User: A tryptophan sits on a strand of the target, a Cys-tRNA(Pro)/Cys-tRNA(Cys) deacylase from Cyanobacteriota. What does a nanobody need to fit the site around it?

Target sequence: MKTNAARLLDALDIDYGILTYPVDPNNLVAGATADKLGLPHDQVFKTLVIRGDRNGICLAVLAANAQLNLKALAKLTKDRKVLPVPLKEVQPLTGYIRGGVTALACKRHYPTYVDEWIEAHDHIAVSAGMRGAMLWLTPQDYIKATQATVGAIAM

Starting nanobody: QVQLVETGGGLVQAGGSLRLSCAASGRTISKYSIAWFRQAPGTEREFVALIHWLGFILYADSVKGRFVISRDNDKNMAYLQMNSLKSEDTAIYYCGATRGKEIPLGVSEDEFDYWGQGTQVTVSS

Modelled complex:
Amino acid sequence: MKTNAARLLDALDIDYGILTYPVDPNNLVAGATADKLGLPHDQVFKTLVIRGDRNGICLAVLAANAQLNLKALAKLTKDRKVLPVPLKEVQPLTGYIRGGVTALACKRHYPTYVDEWIEAHDHIAVSAGMRGAMLWLTPQDYIKATQATVGAIAM
Amino acid sequence: QVQLVETGGGLVQAGGSLRLSCAASGRTISKYSIAWFRQAPGTEREFVALIHWLGFILYADSVKGRFVISRDNDKNMAYLQMNSLKSEDTAIYYCGATRGKEIPLGVSEDEFDYWGQGTQVTVSS
Repeated sequence: MKTNAARLLDALDIDYGILTYPVDPNNLVAGATADKLGLPHDQVFKTLVIRGDRNGICLAVLAANAQLNLKALAKLTKDRKVLPVPLKEVQPLTGYIRGGVTALACKRHYPTYVDEWIEAHDHIAVSAGMRGAMLWLTPQDYIKATQATVGAIAM
Repeated sequence: QVQLVETGGGLVQAGGSLRLSCAASGRTISKYSIAWFRQAPGTEREFVALIHWLGFILYADSVKGRFVISRDNDKNMAYLQMNSLKSEDTAIYYCGATRGKEIPLGVSEDEFDYWGQGTQVTVSS
């Protein structure tokens, strides 16, 4: 199987693995996915779609077991306030469905902000852009592929 | 074209340990995922452990906490350290290799392109 996120990594000549797992449509949270893969919850990263009041849509990437620090993110985006978008807006904005959101190869390019904890691991897991598949790669390659800004955005 | 040879099998008492080795030749295994499977008489070959070429590791539930898979790409070797052995671990152990990027949680022998001839492990009570 090849997703648009995987195609982007191939085009960038980035090494990655694909970890597949059974999907529970009643439990799509990243922590449950980490449990299925036998990974620590802070080695699986979730992607949130965020709207800022001045600069528009951005993506926030943080560990499955962390919460987004909205004030810290707003400082980095140079917005006064940022808020997660309603779930119904996620697919129109990114091209991805809930449980399969990734910062890689969204249908439009969005500024991406990743929590600094991502650098604590030699490899990390992020959604492949579909339910039931995670990409396994180095955080350095992930930051390169997303052109992400690294900051302290989790609490 | 990878050739795989398993060594390190033998007879061991329950509670004991063995270390299996999988020696590869023909190509370096640095871009190959390596798995161990085992087969007891009258059963199908079952998954034991996998190490992806990027370092991701999976174990079957029956061996978690007792077995440790590892690799040494410089020596073109993979290993299975088997601790706290039980009589139900008695089987022929096979190593397999694949270049595939996908790792399903239900690791199937069909995912692997190359196999060794196996090494016997016998656990006595």

Reply: The structures are modeled, so every effect on binding is a prediction rather than a measurement. Numbering runs sequentially along each chain, with no antibody scheme.

That tryptophan is target Trp136, and the binder's CDR2 loop covers it with Leu54 and Phe56. CDR3 pairs its backbone with the target strand at Ile18 and Thr20, while Lys31 in CDR1 forms a salt bridge with target Asp15. Each variant alters the binder and is compared with the baseline, the best design so far.

User: What do H52M and W53F do in CDR2?

Reply: His52 only grazes target Gly17, and Trp53 rests against target Asp15. The variant scores far above the starting design and becomes the baseline. Met52 reaches target Leu19, while Phe53 contacts both Asp15 and Tyr16. A flexible, nonpolar methionine plausibly suits the leucine better than histidine does, though either substitution could carry the gain.

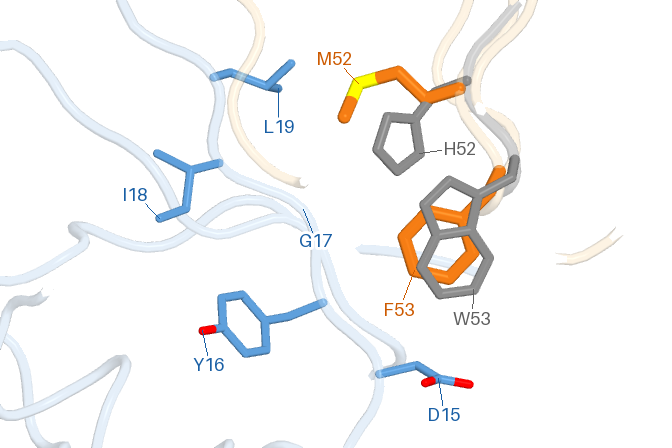
W53F and H52M beside target Asp15, Tyr16 and Leu19, with old side chains gray, new ones orange and target residues blue. These views use one predicted model apiece and draw its polar contacts as dashes; the discussion ignores those that don't recur across predictions.

User: What about G55S with L105I?

Reply: Gly55 in CDR2 brushes target Trp136. Leu105 in CDR3 shares a backbone hydrogen bond with target Thr20 and lies against Tyr21, Lys36 and Leu37. The pair is predicted to be tolerated, scoring about the same, so the baseline stays. Ser55 makes only glancing contacts, and Ile105 keeps everything except Lys36, suggesting that contact is dispensable.

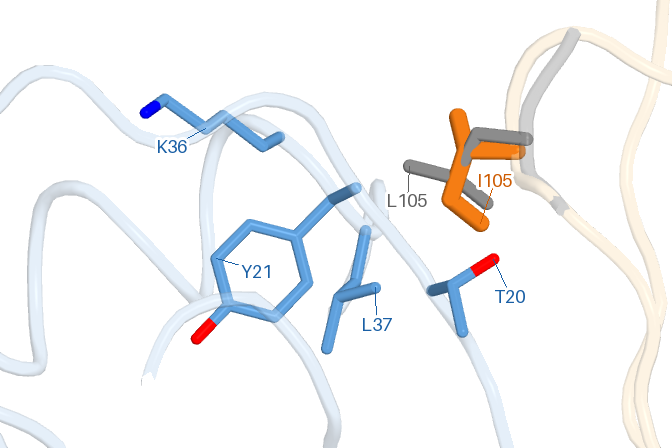
L105I beside target Thr20, Tyr21, Lys36 and Leu37.

User: And M52Y, F53H and P104K?

Reply: Met52 contacts target Leu19, Phe53 covers target Asp15 and Tyr16, and Pro104 in CDR3 skims target Thr20. The variant scores below the baseline. Tyr52 trades Leu19 for target Gly17, Trp136 and a hydrogen bond to the Tyr16 backbone. His53 hydrogen-bonds to Asp15, and Lys104 adds little. Binder Lys101 also loses its salt bridge with target Asp10, so the new polar contacts may not repay what is given up.

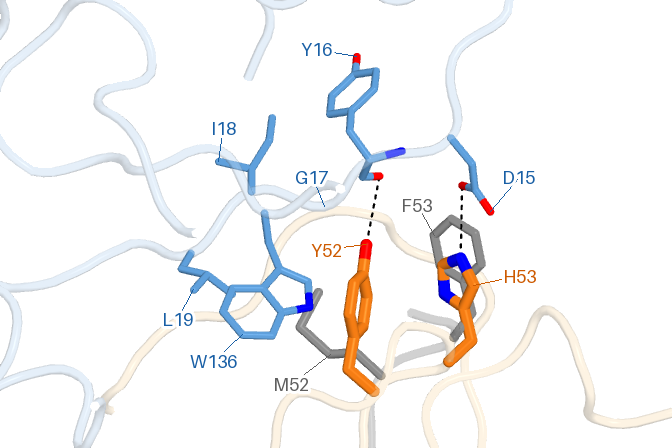
M52Y and F53H near target Asp15, Tyr16, Leu19 and Trp136.

User: How do M52F, F53H and F56M fare?

Reply: Met52 and Phe53 lie along target Leu19, Asp15 and Tyr16, while Phe56 sits among target Leu19, Leu39 and Trp136. The result is a large predicted loss. Met56 keeps those partners, but Phe52 shifts to target Gly17 and Trp136, and His53 again bonds to Asp15. CDR3 loses the Asp10 bridge and a backbone bond to Thr20. A bulky ring at 52 may unsettle the fit, although His53 is an equally possible cause.

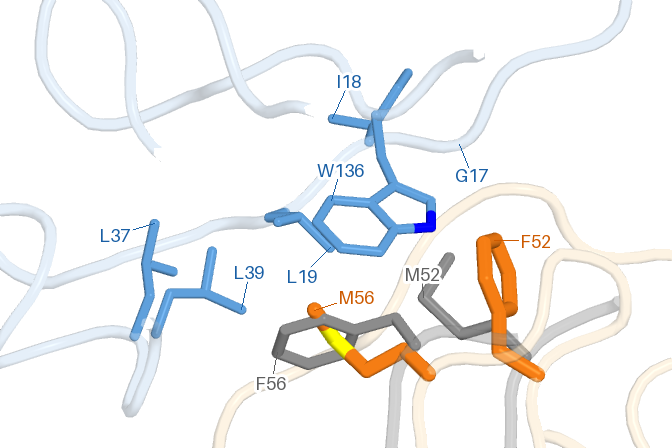
F56M and M52F near target Gly17, Leu19, Leu39 and Trp136.

User: What happens with L54D, I103F and L105N?

Reply: Leu54 nestles against target Asp15, Tyr16 and Trp136, its backbone bonding to His123 and Trp136. Binder Ile103 and Leu105 pair with the target strand. This variant is far inferior by the score, and it cannot be placed reliably on the target. Putting a carboxylate beside Asp15 is a likely problem, but the CDR3 substitutions may contribute.

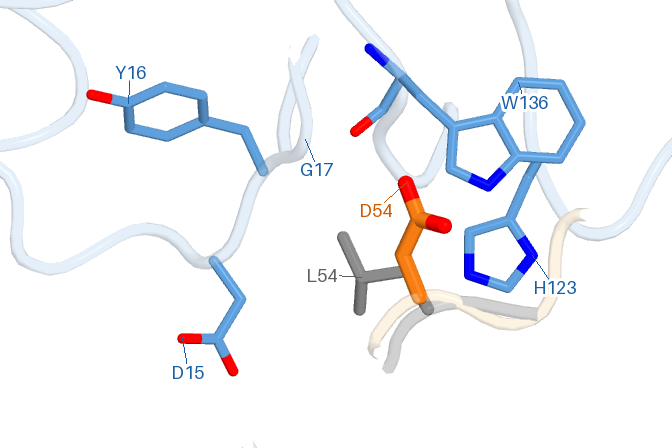
L54D, overlaid on the baseline's pose, near target Asp15, Tyr16 and Trp136.

User: What of L54V, F56V and K101R?

Reply: Leu54 and Phe56 share target Trp136, with Phe56 also reaching Leu19 and Leu39. Lys101 in CDR3 bridges to target Asp10, leans on Tyr16 and pairs with the Ile18 backbone. The combination is predicted to be very damaging. Val54 and Arg101 retain their predecessors' partners, but Val56 loses both leucines, and binder Met52 leaves Leu19. The smaller side chains probably underfill this hydrophobic patch.

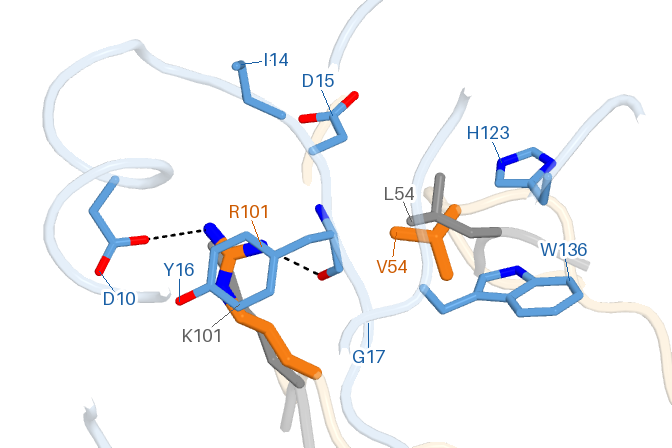
L54V and K101R near target Asp10, Asp15, Tyr16 and Trp136.

User: What follows from F56W, P104N and G106E?

Reply: Phe56 touches target Leu19, Leu39 and Trp136, Pro104 hardly meets target Thr20, and Gly106 has no lasting partner. This is a large predicted gain, and all three substitutions enter the baseline. Trp56 keeps the old contacts, adds target Leu37 and hydrogen-bonds to its backbone. Asn104 bonds to Thr20, and Glu106 just reaches target Pro22. The indole's broader face and NH donor seem well matched to the patch, though its share of the gain is not isolated.

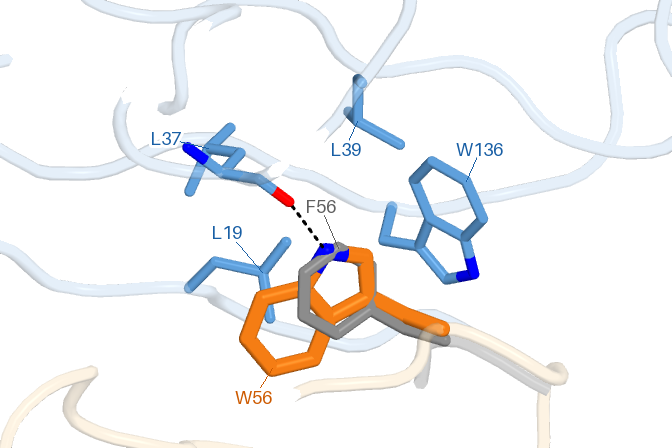
F56W among target Leu19, Leu37, Leu39 and Trp136.

User: And L54D paired with L105M?

Reply: Leu54 contacts target Asp15, Tyr16, His123 and Trp136, while Leu105 meets target Thr20, Tyr21, Lys36 and Leu37. The variant scores far below the baseline, with no dependable binding arrangement. Both Asp54 variants behave this way, which supports the idea that negative charge fits poorly between an aspartate and aromatic rings.

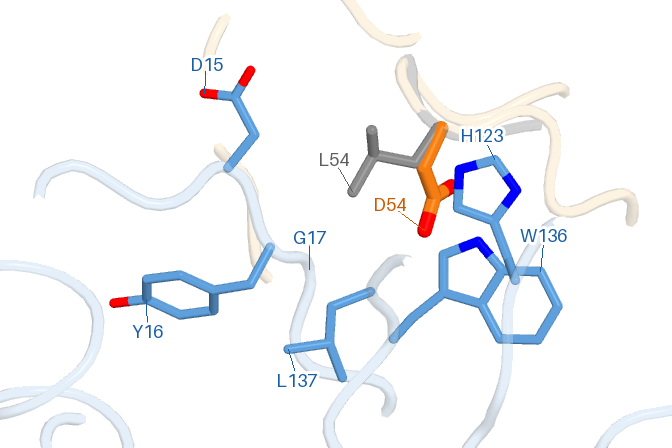
L54D, overlaid on the baseline's pose, beside target Asp15, His123 and Trp136.

User: What do M52L, G55R and I103V do?

Reply: Met52 now spans target Gly17, Leu19 and Trp136. Gly55 grazes Trp136, and Ile103 pairs with target Ile18 and Thr20. The variant is inferior by the score. Val103 preserves the pairing, but Leu52 keeps only Trp136, and Arg55 finds no stable partner. Branched leucine may lack the reach of methionine.

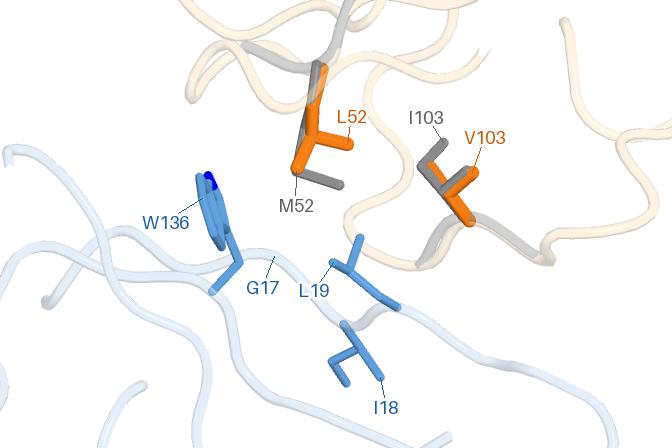
I103V and M52L near target Gly17, Ile18, Leu19 and Trp136.

User: How about K31R, L105V and E111Q?

Reply: Lys31 bridges to target Asp15. Leu105 bonds to target Thr20 and contacts Tyr21, Lys36 and Leu37, while Glu111 in CDR3 has no regular contact. The set is predicted to be advantageous and becomes the baseline. Arg31 keeps the bridge, Val105 keeps the backbone bond and settles on Thr20 and Tyr21, and Gln111 stays free. Binder Glu106 closes onto target Pro22, although Met52 and Phe53 lose some packing. These mixed changes do not clearly explain the gain.

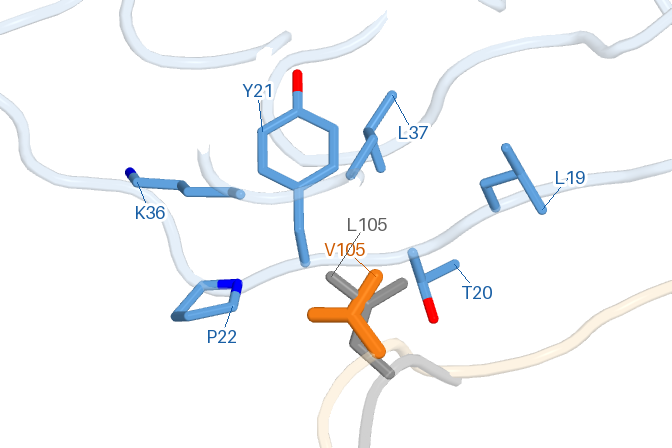
L105V near target Thr20, Tyr21, Pro22, Lys36 and Leu37.

User: What about L54W and N104S?

Reply: Leu54 lies against target Asp15, Tyr16 and Trp136, with a backbone bond to the last, and Asn104 bonds to target Thr20. The predicted loss is large. Both hydrogen bonds disappear, Trp54 moves to target Gly17, His123 and Trp136, and binder Met52 loses its packing. The indole is probably too bulky to sit where leucine does.

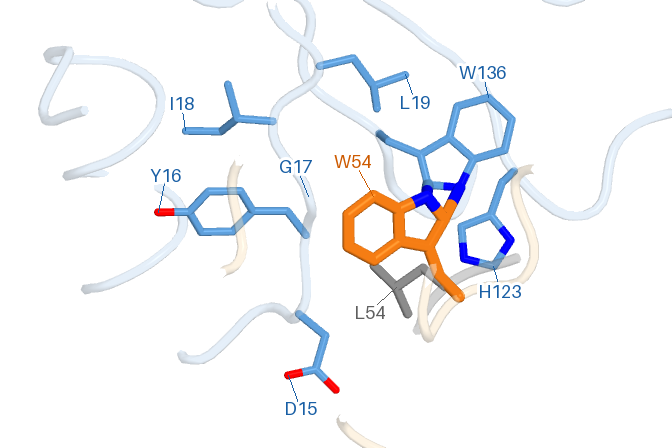
L54W near target Tyr16, Gly17, His123 and Trp136.

User: And F53D, L54F and L58R, all in CDR2?

Reply: Phe53 now only brushes target Tyr16 and Gly17, Leu54 sits against target Asp15, Tyr16 and Trp136, and Leu58 skims target Leu37. The variant scores below the baseline. Arg58 bonds to the target Lys36 backbone, but Asp53 has no partner and Phe54 no longer packs against Trp136. Binder Arg31 loses its salt bridge, and Trp56 its packing with target Leu37 and Leu39. One new bond apparently cannot offset all that.

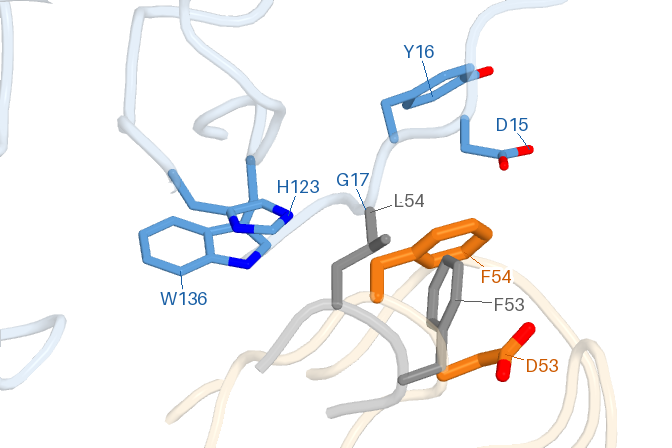
L54F and F53D near target Asp15, Tyr16, Gly17 and Trp136.

User: What happens with R99S and D110S?

Reply: Neither Arg99 nor Asp110, both in CDR3, consistently touches the target. The variant scores about level with the baseline, which is retained. The serines make no lasting contact either, so this pair of charges seems to matter little to the interface.

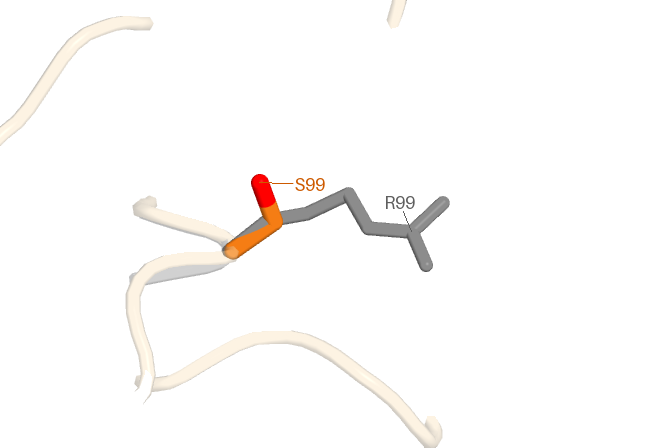
R99S, with no target residue near enough to draw.

User: How do R31P, L54Y and N104A fare?

Reply: Arg31 bridges to target Asp15, Leu54 contacts target Asp15, Tyr16 and Trp136, and Asn104 bonds to target Thr20. By the score, this variant is far inferior. Pro31 and Ala104 cannot supply those polar links. Tyr54 hydrogen-bonds to Asp15 but gives up packing against Trp136. Weakening all three loops at once probably accounts for the drop.

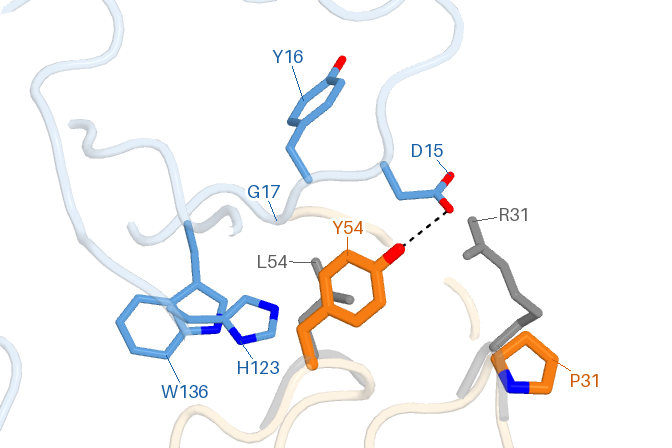
L54Y and R31P near target Asp15, Tyr16, His123 and Trp136.

User: What of S30R, R99S and G100N?

Reply: Ser30 in CDR1 and Arg99 and Gly100 in CDR3 have no persistent target partners. The substitutions are predicted to be tolerated, with little change, and are not carried forward. Binder Phe53 regains target Tyr16, but none of the new residues engages the target, which likely explains the neutral result.

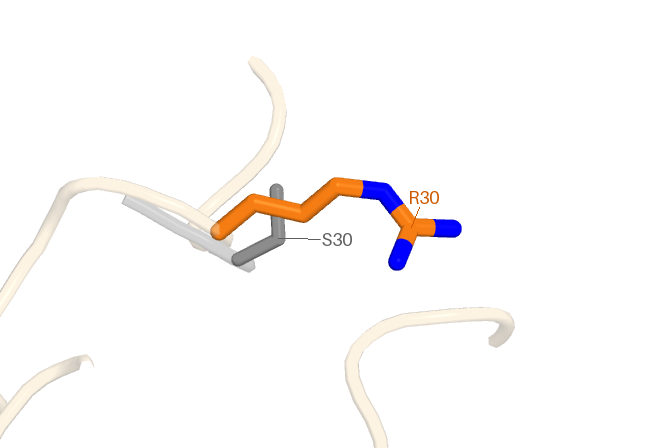
S30R, with no target residue within drawing range.

User: And L54P, E102Y and E106D?

Reply: Leu54 touches target Asp15, Tyr16 and Trp136. In CDR3, Glu102 bonds to the target Met1 backbone and rests on Ile18 and Thr20, while Glu106 meets target Pro22. Together the substitutions are predicted to be severely damaging. Pro54 exchanges Asp15 for target His123, Tyr102 loses Thr20, and the shorter Asp106 scarcely reaches Pro22. Binder Trp56 also loses target Leu39, perhaps because proline constrains CDR2.

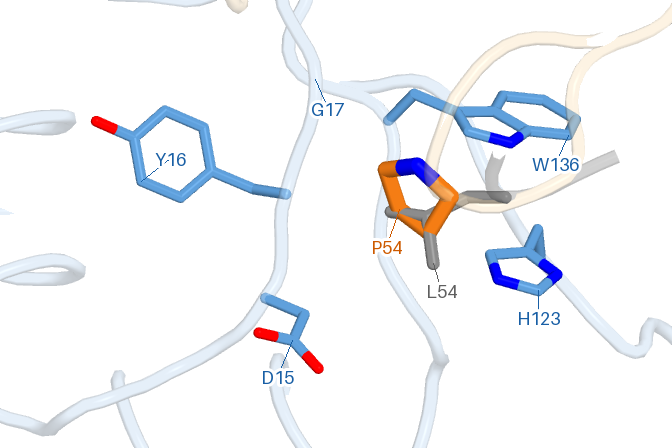
L54P beside target Asp15, Tyr16, His123 and Trp136.

User: What do L54I, E102F and N104T do?

Reply: Leu54 again starts against target Asp15, Tyr16 and Trp136, while Glu102 and Asn104 hydrogen-bond to target Met1 and Thr20, respectively. The variant scores far below the baseline. Ile54 keeps leucine's partners and adds target His123, Thr104 bonds to the Thr20 backbone, and Phe102 touches Met1 and Ile18 without a hydrogen bond. That missing bond may matter, but the contacts do not explain so large a drop.

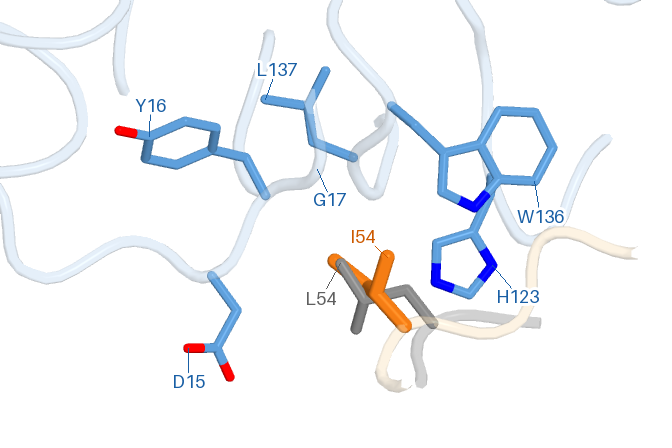
L54I beside target Asp15, Tyr16, His123 and Trp136.

User: Which design comes out best overall?

Reply: The one carrying K31R, H52M, W53F, F56W, P104N, L105V, G106E and E111Q. It scores far above the starting nanobody, and its interface is predicted with confidence.

Final sequence: QVQLVETGGGLVQAGGSLRLSCAASGRTISRYSIAWFRQAPGTEREFVALIMFLGWILYADSVKGRFVISRDNDKNMAYLQMNSLKSEDTAIYYCGATRGKEINVEVSEDQFDYWGQGTQVTVSS

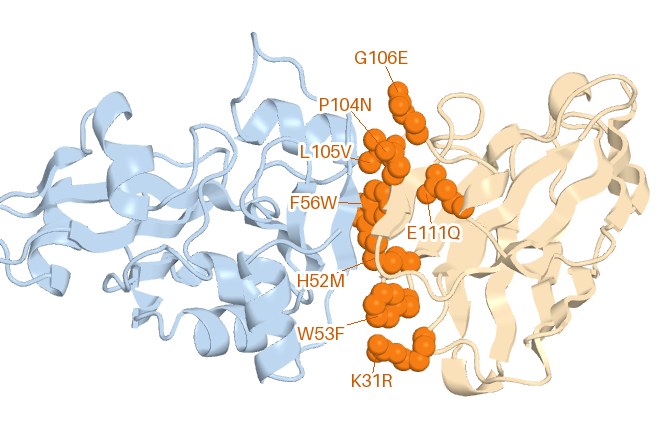
The whole final complex, with the target pale blue, the binder pale orange and side chains that differ from the start as orange spheres.

User: So what does this target want from a binder?

Reply: The predictions favor a hydrophobic CDR2: flexible methionine at 52 against target Gly17 and Leu19, leucine at 54 against target Tyr16 and Trp136, and tryptophan at 56 across target Leu19, Leu37, Leu39 and Trp136.

They also favor backbone pairing from binder positions 101, 103 and 105 to target Ile18 and Thr20, with a compact nonpolar side chain at 105 and hydrogen bonds from binder Glu102 and Asn104. Positive side chains at binder 31 and 101 complement target Asp15 and Asp10.

They disfavor aromatic rings at 52, a small side chain at 56 and, above all, replacing Leu54, especially with aspartate. Every variant that changes Leu54 scores below its baseline. Because the substitutions always come in groups, these preferences are inferred from patterns across variants.